# Mutations in a nanobody directed at a Nocardia wallacei acyl carrier protein

The target is an acyl carrier protein from Nocardia wallacei.

Target sequence: MTTYADEIEYREVVECLTRWCSEVFAASVHDLDDNTVIMDIEGADSVRMLRLLGLVEQHFDVQLMTDELPMARTVGQLAEQVVHVRCR

Starting nanobody (VHH), numbered sequentially along the chain: QVQLQESGGGLVQAGGSLRLSCAASGYTISRAIMGWYRQAPGKEREFVAAIFTNGNTYYADSVKGRFTISRDNAKNTVYLQMNSLKPEDTAVYYCAAMPLDDPDELYWGQGTQVTVSS

Co-folded model of the target and the binder:
């Protein structure tokens, strides 16, 4: 169930993700938002994707790599997964 | 000096199993994301499996349910259990270490050949 608190957390997660994407992929942060397809970022590869996921799981203390979760394609989808897993 | 040494490769019939090992020296693997990649002749190196510092695992779709990555921090070794092998799994398998505390560092092993005959 989406609440006002979930919407605030979602936006905070998106902000973290865009900063980390900028650092991990050496991309300009002004080109990134929650609609960004992560693997379309210039320089994206599986190693950098794993580094991003490692940062996310460590920072938010979540497990995103399960058989029950679809692989996120966009920054927004990844943020939704973080919020969803933490609210359970 | 960081070194990763793979072992356990070989020739196996389709449907068979192999267990790969990657022993690390000069680096404590509990501080890195450890992964397995593979490269078939004429193809680019592709992701197979990873184990994160918190123990979470991630697999390529083509190997889910058949391969299991694990680590033994006391032996400084990561493993890949490969079951239900198929001819398309034939490749050189490489161990990779991706430190979180030094994000520009990437270490590769020398590779071990896995050949799956039909």
């Amino acid at each position: 169930m989406t609440t006002y608190a979930d919407e605030i957390e979602y936006r905070e997660v998106v902000e973290c993700l865009t900063r980390w994407c900028s650092e991990v992929f050496a991309a300009s942060v002004h080109d990134l938002d929650d609609n960004t397809v992560i693997m379309d970022i210039e320089g994206a590869d599986s190693v950098r994707m794993l580094r991003l996921l490692g940062l996310v799981e460590q920072h938010f203390d979540v497990q995103l790599m399960t058989d029950e979760l679809p692989m996120a394609r966009t920054v927004g989808q990844l943020a939704e997964q973080v919020v969803h897993v933490r609210c359970r | 000096q960081v070194q990763l040494q793979e072992s356990g490769g070989g020739l196996v019939q389709a449907g068979g199993s192999l267990r790969l090992s990657c022993a690390a020296s000069g680096y404590t693997i509990s501080r890195a994301i450890m992964g397995w990649y593979r490269q078939a002749p004429g193809k680019e190196r592709e992701f197979v499996a990873a184990i994160f510092t918190n123990g979470n695992t991630y697999y390529a779709d083509s190997v889910k349910g058949r391969f299991t990555i694990s680590r033994d921090n006391a032996k400084n070794t990561v493993y890949l259990q490969m079951n239900s092998l198929k001819p398309e799994d034939t490749a050189v398998y490489y161990c990779a270490a991706m430190p979180l505390d030094d994000p520009d560092e990437l270490y590769w092993g020398q590779g071990t050949q896995v050949t799956v005959s039909s």

All structures are computed models, and the binding outcomes are predicted from them rather than measured.

## Candidate 1: Met98Ile

Binder Met98, in CDR3, rests against the helical target residues Val47 and Leu50. Per the model, Met98Ile probably boosts affinity, and this candidate becomes the parent. Isoleucine keeps those contacts and adds target Arg51, while binder Lys64 gains a salt bridge to target Asp67. A branched, less flexible side chain may fit this hydrophobic patch more snugly.

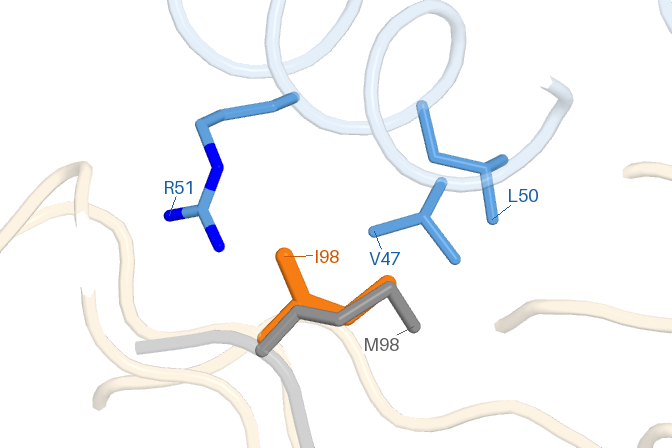
Met98Ile with target Val47, Leu50 and Arg51; close-ups show the old side chain in gray, the new in orange and target residues in blue. These views use one predicted model apiece and draw its polar contacts as dashes; the discussion ignores those that don't recur across predictions.

## Candidate 2: Tyr59Asn

Binder Tyr59, in CDR2, shares a backbone-to-backbone hydrogen bond with target Asp67. Tyr59Asn is predicted to leave binding as it is, and the parent is kept. Asparagine has no stable contact with the target, suggesting that this bond contributes little.

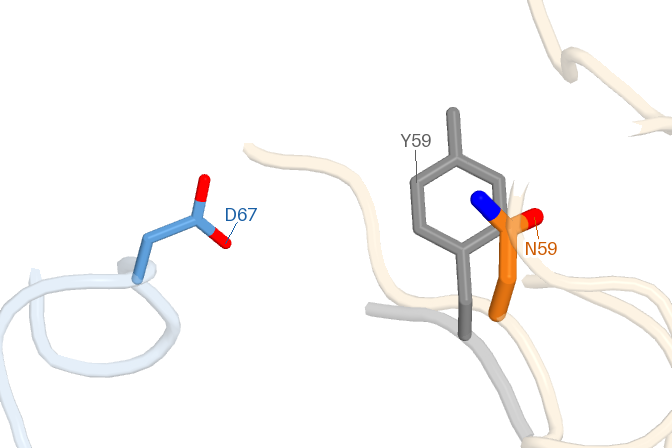
Tyr59Asn with target Asp67.

## Candidate 3: Pro103Leu

The backbone of binder Pro103, in CDR3, hydrogen-bonds to target Arg51. The Pro103Leu variant is predicted to bind more strongly than the parent and replaces it. Leucine trades the bond for side-chain contact with target Arg51 and Leu55, plausibly burying more nonpolar surface.

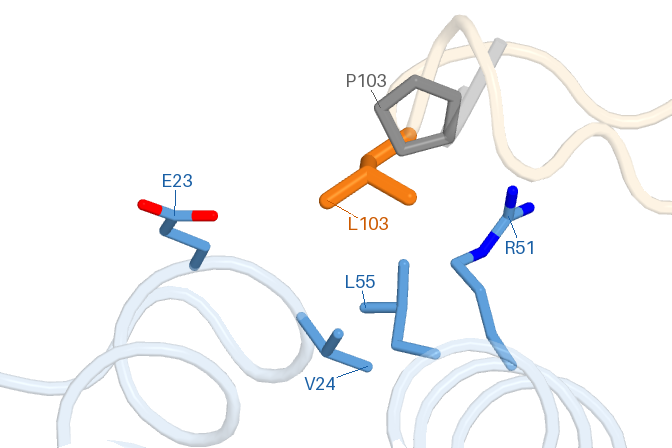
Pro103Leu with target Glu23, Val24, Arg51 and Leu55.

## Candidate 4: Leu100Glu

Binder Leu100, in CDR3, lies against target Arg51, Gly54 and Leu55. For Leu100Glu, the model indicates impaired binding, so leucine stays. Glutamate only grazes target Gln58, and contacts are lost between binder Phe52 and target Glu57 and between binder Leu103 and target Leu55. Despite the nearby arginine, this site appears to favor nonpolar packing over a negative charge.

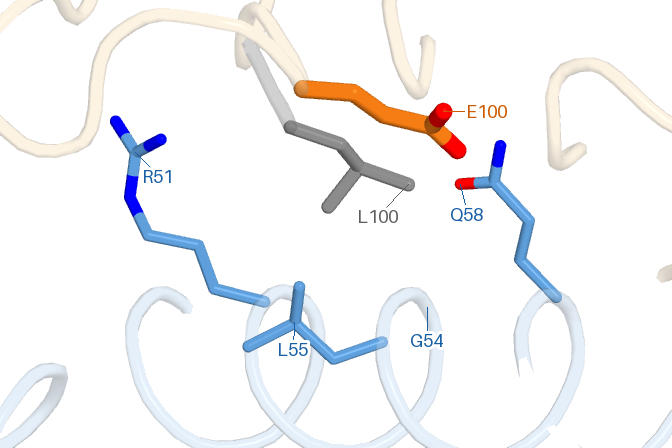
Leu100Glu with target Arg51, Gly54, Leu55 and Gln58.

## Candidate 5: Tyr58Arg

Binder Tyr58, in CDR2, hydrogen-bonds to target Glu57 and contacts target Met65. In the model, the Tyr58Arg variant looks like neither a better nor a worse binder than the parent, which is retained. Arginine lies against target Leu53 without forming a salt bridge to Glu57, and binder Phe52 also loses contact with that glutamate. The new packing may offset the losses.

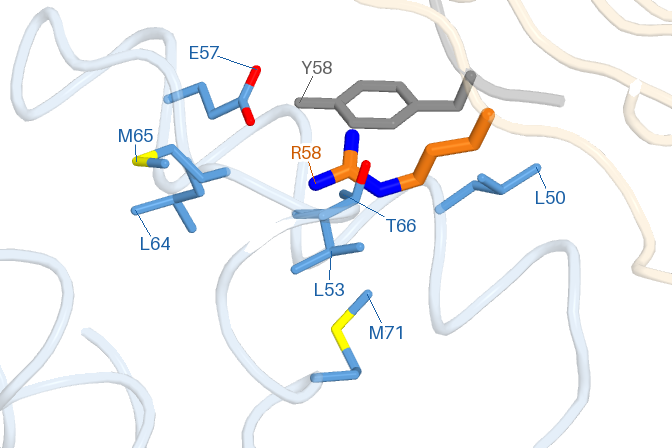
Tyr58Arg with target Leu53, Glu57, Met65 and neighboring residues.

## Candidate 6: Glu105Tyr

Binder Glu105, in CDR3, hydrogen-bonds through its backbone to target Arg51. Carrying Glu105Tyr, the binder forms an interaction predicted to match the parent's, and the mutation is not kept. The bond persists, as expected for a main-chain contact. Binder Asn56 gains a hydrogen bond to the backbone of target Val62, without evident benefit.

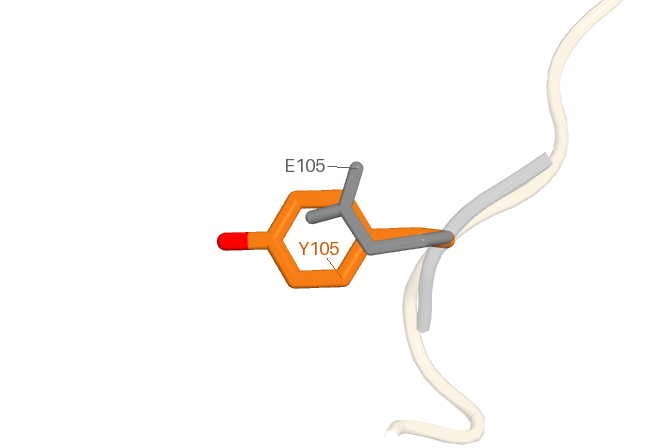
Glu105Tyr, with no target residue near enough to be drawn.

## Candidate 7: Ile33Val

Binder Ile33, in CDR1, touches target Leu50. According to the model, Ile33Val probably raises affinity, and it is carried forward. Valine only brushes target Leu50 and Gly54, but binder framework residue Tyr37 now reaches Leu50. Binder Asn54 and Asn56 gain hydrogen bonds to the backbone of target Glu57 and Val62, respectively. The smaller side chain may let the surrounding surfaces settle together.

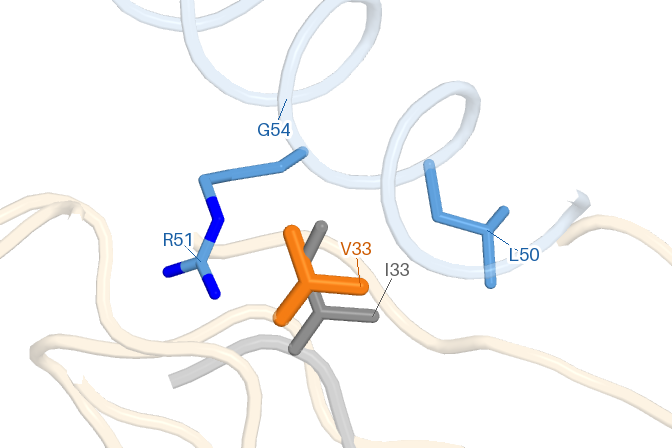
Ile33Val with target Leu50, Arg51 and Gly54.

## Candidate 8: Phe52Tyr

Binder Phe52, in CDR2, covers Leu50, Leu53, Gly54 and Glu57 of the target helix. The predicted effect of Phe52Tyr is to weaken binding greatly, and it is discarded. The ring keeps its other partners but loses target Glu57, as do binder Asn54 and Tyr58, whose hydrogen bonds to it disappear. The added hydroxyl probably cannot be accommodated without disturbing this polar network.

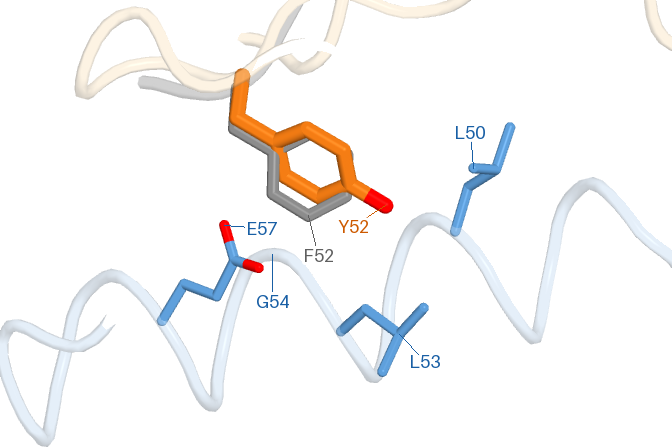
Phe52Tyr with target Leu50, Leu53, Gly54 and Glu57.

## Candidate 9: Ile98Tyr

Binder Ile98 sits against target Val47, Leu50 and Arg51. The Ile98Tyr variant is expected to bind far less strongly than the parent and is dropped. The model cannot place it reliably on the target, so its contacts are unknown. A bulky ring may overfill a space that accepts methionine or isoleucine.

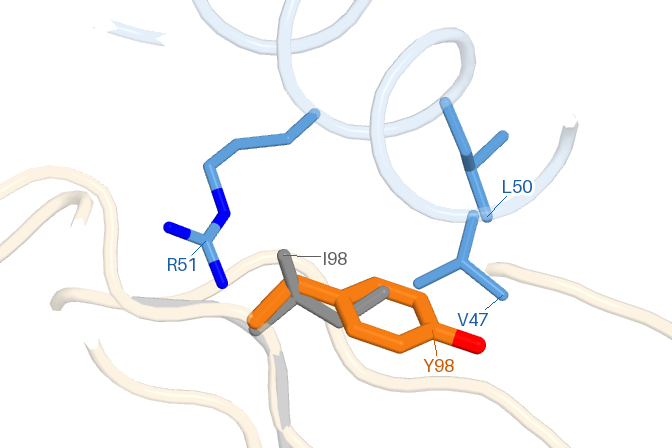
Ile98Tyr with target Val47, Leu50 and Arg51.

## Candidate 10: Thr53Gly

Binder Thr53, in CDR2, hydrogen-bonds to target Gln58. The prediction for Thr53Gly is essentially unaltered binding, so threonine remains. Glycine makes no lasting contact. Binder Asn54 exchanges its bond to the target Glu57 backbone for bonds to that residue's side chain and the target Val62 backbone, the latter formerly held by binder Asn56. Binder Val33 takes over from Tyr37 against target Leu50. These rearrangements may compensate for the lost bond.

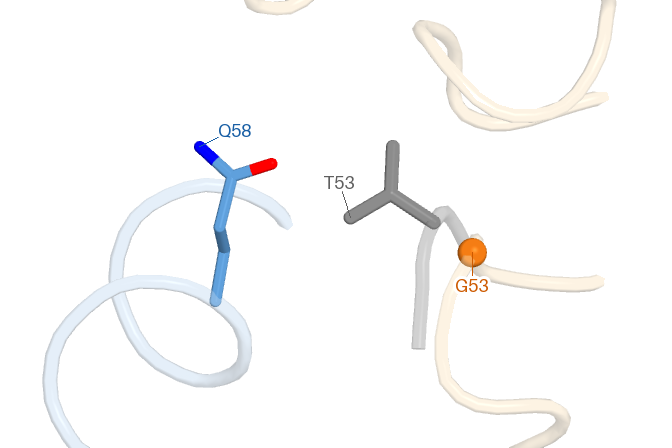
Thr53Gly with target Gln58.

## Candidate 11: Val33Ala and Asn56His

Binder Val33 lightly touches target Leu50 and Gly54. Binder Asn56, in CDR2, hydrogen-bonds to target Glu57 and the Val62 backbone, and contacts target Gln63. With Val33Ala and Asn56His together, the modeled binder looks about as good as the parent, which stands. Alanine loses touch with the target, while histidine preserves the Glu57 bond and Gln63 contact, and binder Asn54 picks up the Val62 bond. Both mutations may be tolerated, or their effects may cancel.

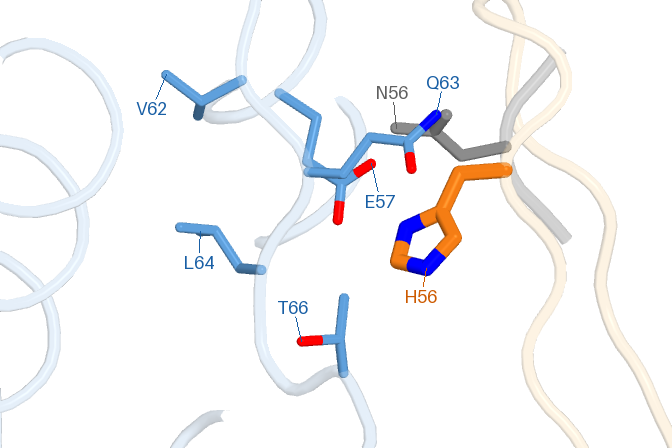
Asn56His with target Glu57, Val62, Gln63, Leu64 and Thr66.

## Candidate 12: Ile98Pro and Pro99Gly

Binder Ile98 contacts target Val47, Leu50 and Arg51, and the backbone of adjacent Pro99 hydrogen-bonds to that arginine. With Ile98Pro and Pro99Gly, the predicted interaction is much weaker than the parent's, and the pair is rejected. No dependable binding arrangement emerges. Shifting the rigid proline and introducing a flexible glycine may reshape CDR3, although neither mutation can be blamed individually.

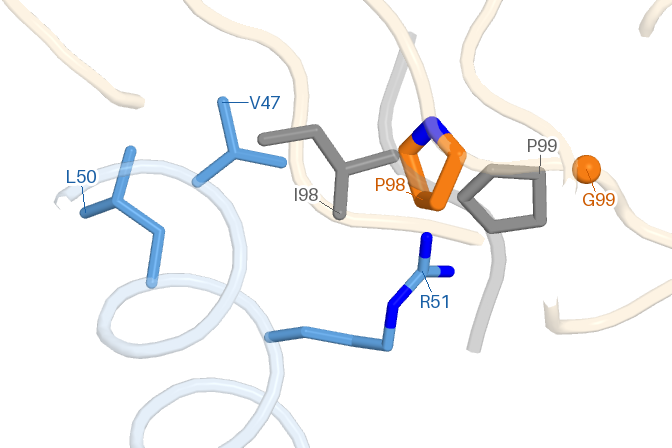
Ile98Pro and Pro99Gly, laid onto the parent's pose, with target Val47, Leu50 and Arg51.

## Candidate 13: Asn54Phe

Binder Asn54, in CDR2, hydrogen-bonds to the backbone of target Glu57. Per the model, Asn54Phe probably does not alter affinity, and the parent is unchanged. The ring spreads over target Glu57, Asp61, Val62 and Gln63, and neighboring binder residues gain contacts with target Met65 and Met71. However, binder Thr53, Asn56 and Tyr58 lose hydrogen bonds, so the added packing seems only to replace polar interactions.

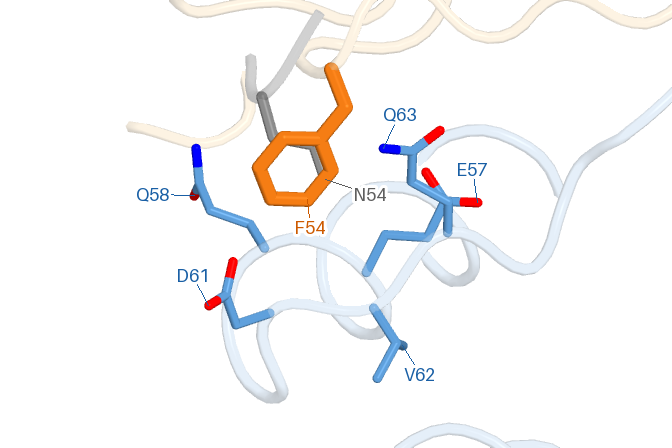
Asn54Phe with target Glu57, Gln58, Asp61, Val62 and Gln63.

## Candidate 14: Asn54Thr and Tyr58Gln

Binder Asn54 bonds to the target Glu57 backbone, while binder Tyr58 hydrogen-bonds to Glu57 and rests against it and target Met65. Together, Asn54Thr and Tyr58Gln are predicted to strengthen binding, giving a new parent. Threonine hydrogen-bonds to target Glu57 and, through its own backbone, to target Gln63. The new glutamine bonds to the backbone of target Leu64 and Met65, and binder Asn56 switches from the Val62 backbone to that of Leu64. Polar side chains plausibly suit this target loop's exposed main chain, but the mutations' contributions cannot be separated.

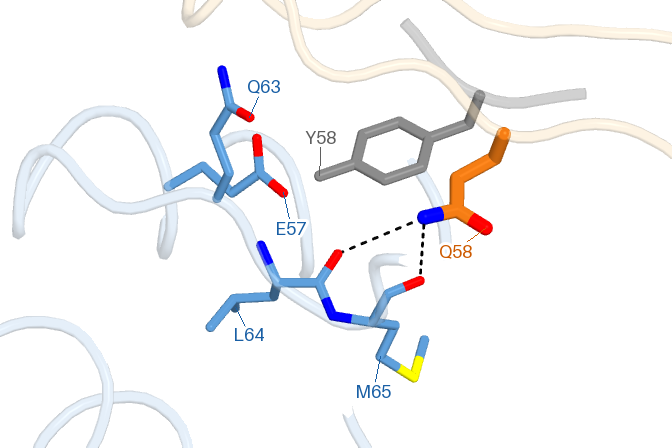
Tyr58Gln with target Glu57, Gln63, Leu64 and Met65.

## Candidate 15: Leu103Pro

Binder Leu103 now contacts target Glu23, Arg51 and Leu55. The Leu103Pro variant is computed to bind about as strongly as the parent, and leucine is kept. Proline restores the backbone bond to target Arg51, which binder Leu100 no longer touches. Leucine's earlier advantage may depend on the surrounding sequence; the contacts do not explain the difference.

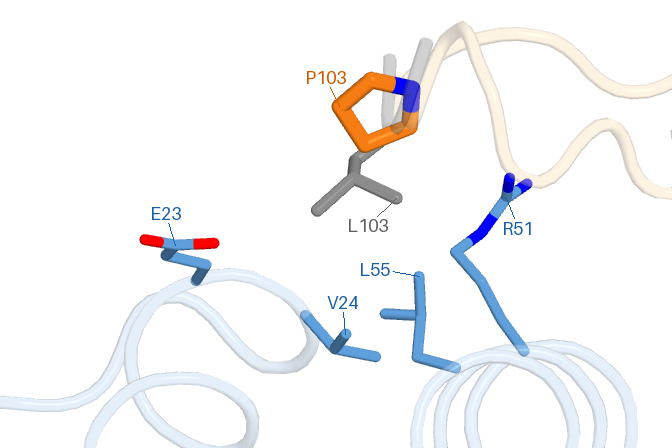
Leu103Pro with target Glu23, Val24, Arg51 and Leu55.

## Candidate 16: Glu105Arg

Binder Glu105 still hydrogen-bonds through its backbone to target Arg51. For Glu105Arg, the model reports essentially unaltered binding, and the parent is retained. The bond survives charge reversal as it does tyrosine, suggesting that this side chain matters little.

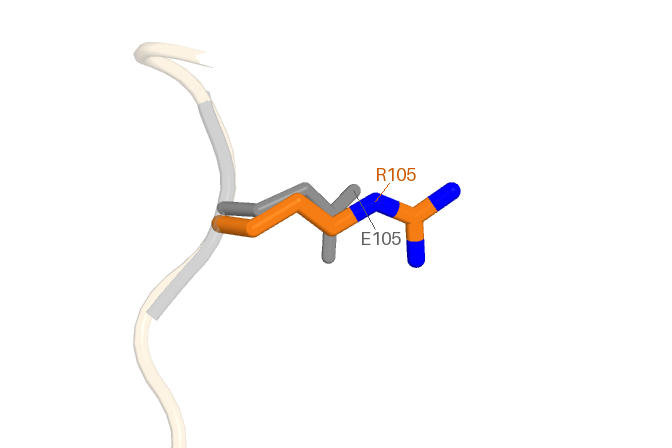
Glu105Arg, with no target residue within drawing range.

## Final design and what the target favors

The best design is candidate 14, carrying Ile33Val, Asn54Thr, Tyr58Gln, Met98Ile and Pro103Leu. Its interface is modeled with confidence, and it is predicted to bind far better than the starting nanobody.

Final sequence: QVQLQESGGGLVQAGGSLRLSCAASGYTISRAVMGWYRQAPGKEREFVAAIFTTGNTQYADSVKGRFTISRDNAKNTVYLQMNSLKPEDTAVYYCAAIPLDDLDELYWGQGTQVTVSS

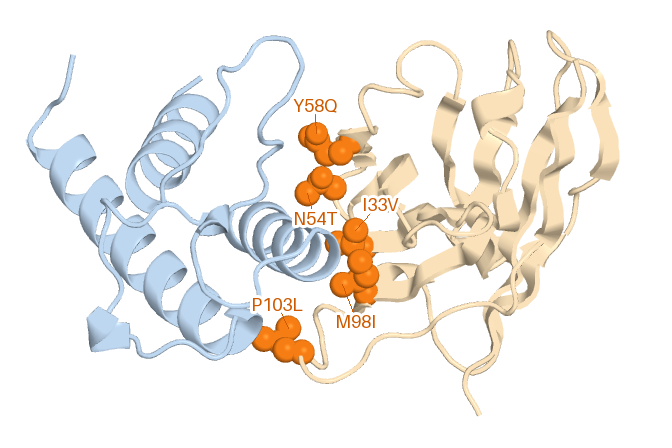
The final complex, with the target in pale blue, the binder in pale orange and side chains that differ from the start as orange spheres.

The predictions favor nonpolar cover for the target's helical face from Val47 to Leu55: isoleucine at binder position 98, leucine at 100, phenylalanine at 52 and, depending on context, leucine at 103. Valine is preferred to isoleucine at 33. Binder Tyr37, Phe47, Ala50 and Leu106 also contact this face but are untested. Target Arg51 is held by the backbone of binder residues 99 and 105, with side-chain identity at 105 seemingly unimportant.

Around target Glu57 and the loop from Gln63 to Met65, the predictions favor neutral hydrogen-bonding side chains, with binder Thr54 and Gln58 introduced together alongside Asn56. They argue against tyrosine at binder position 52 or 98, glutamate at 100, and proline at 98 combined with glycine at 99.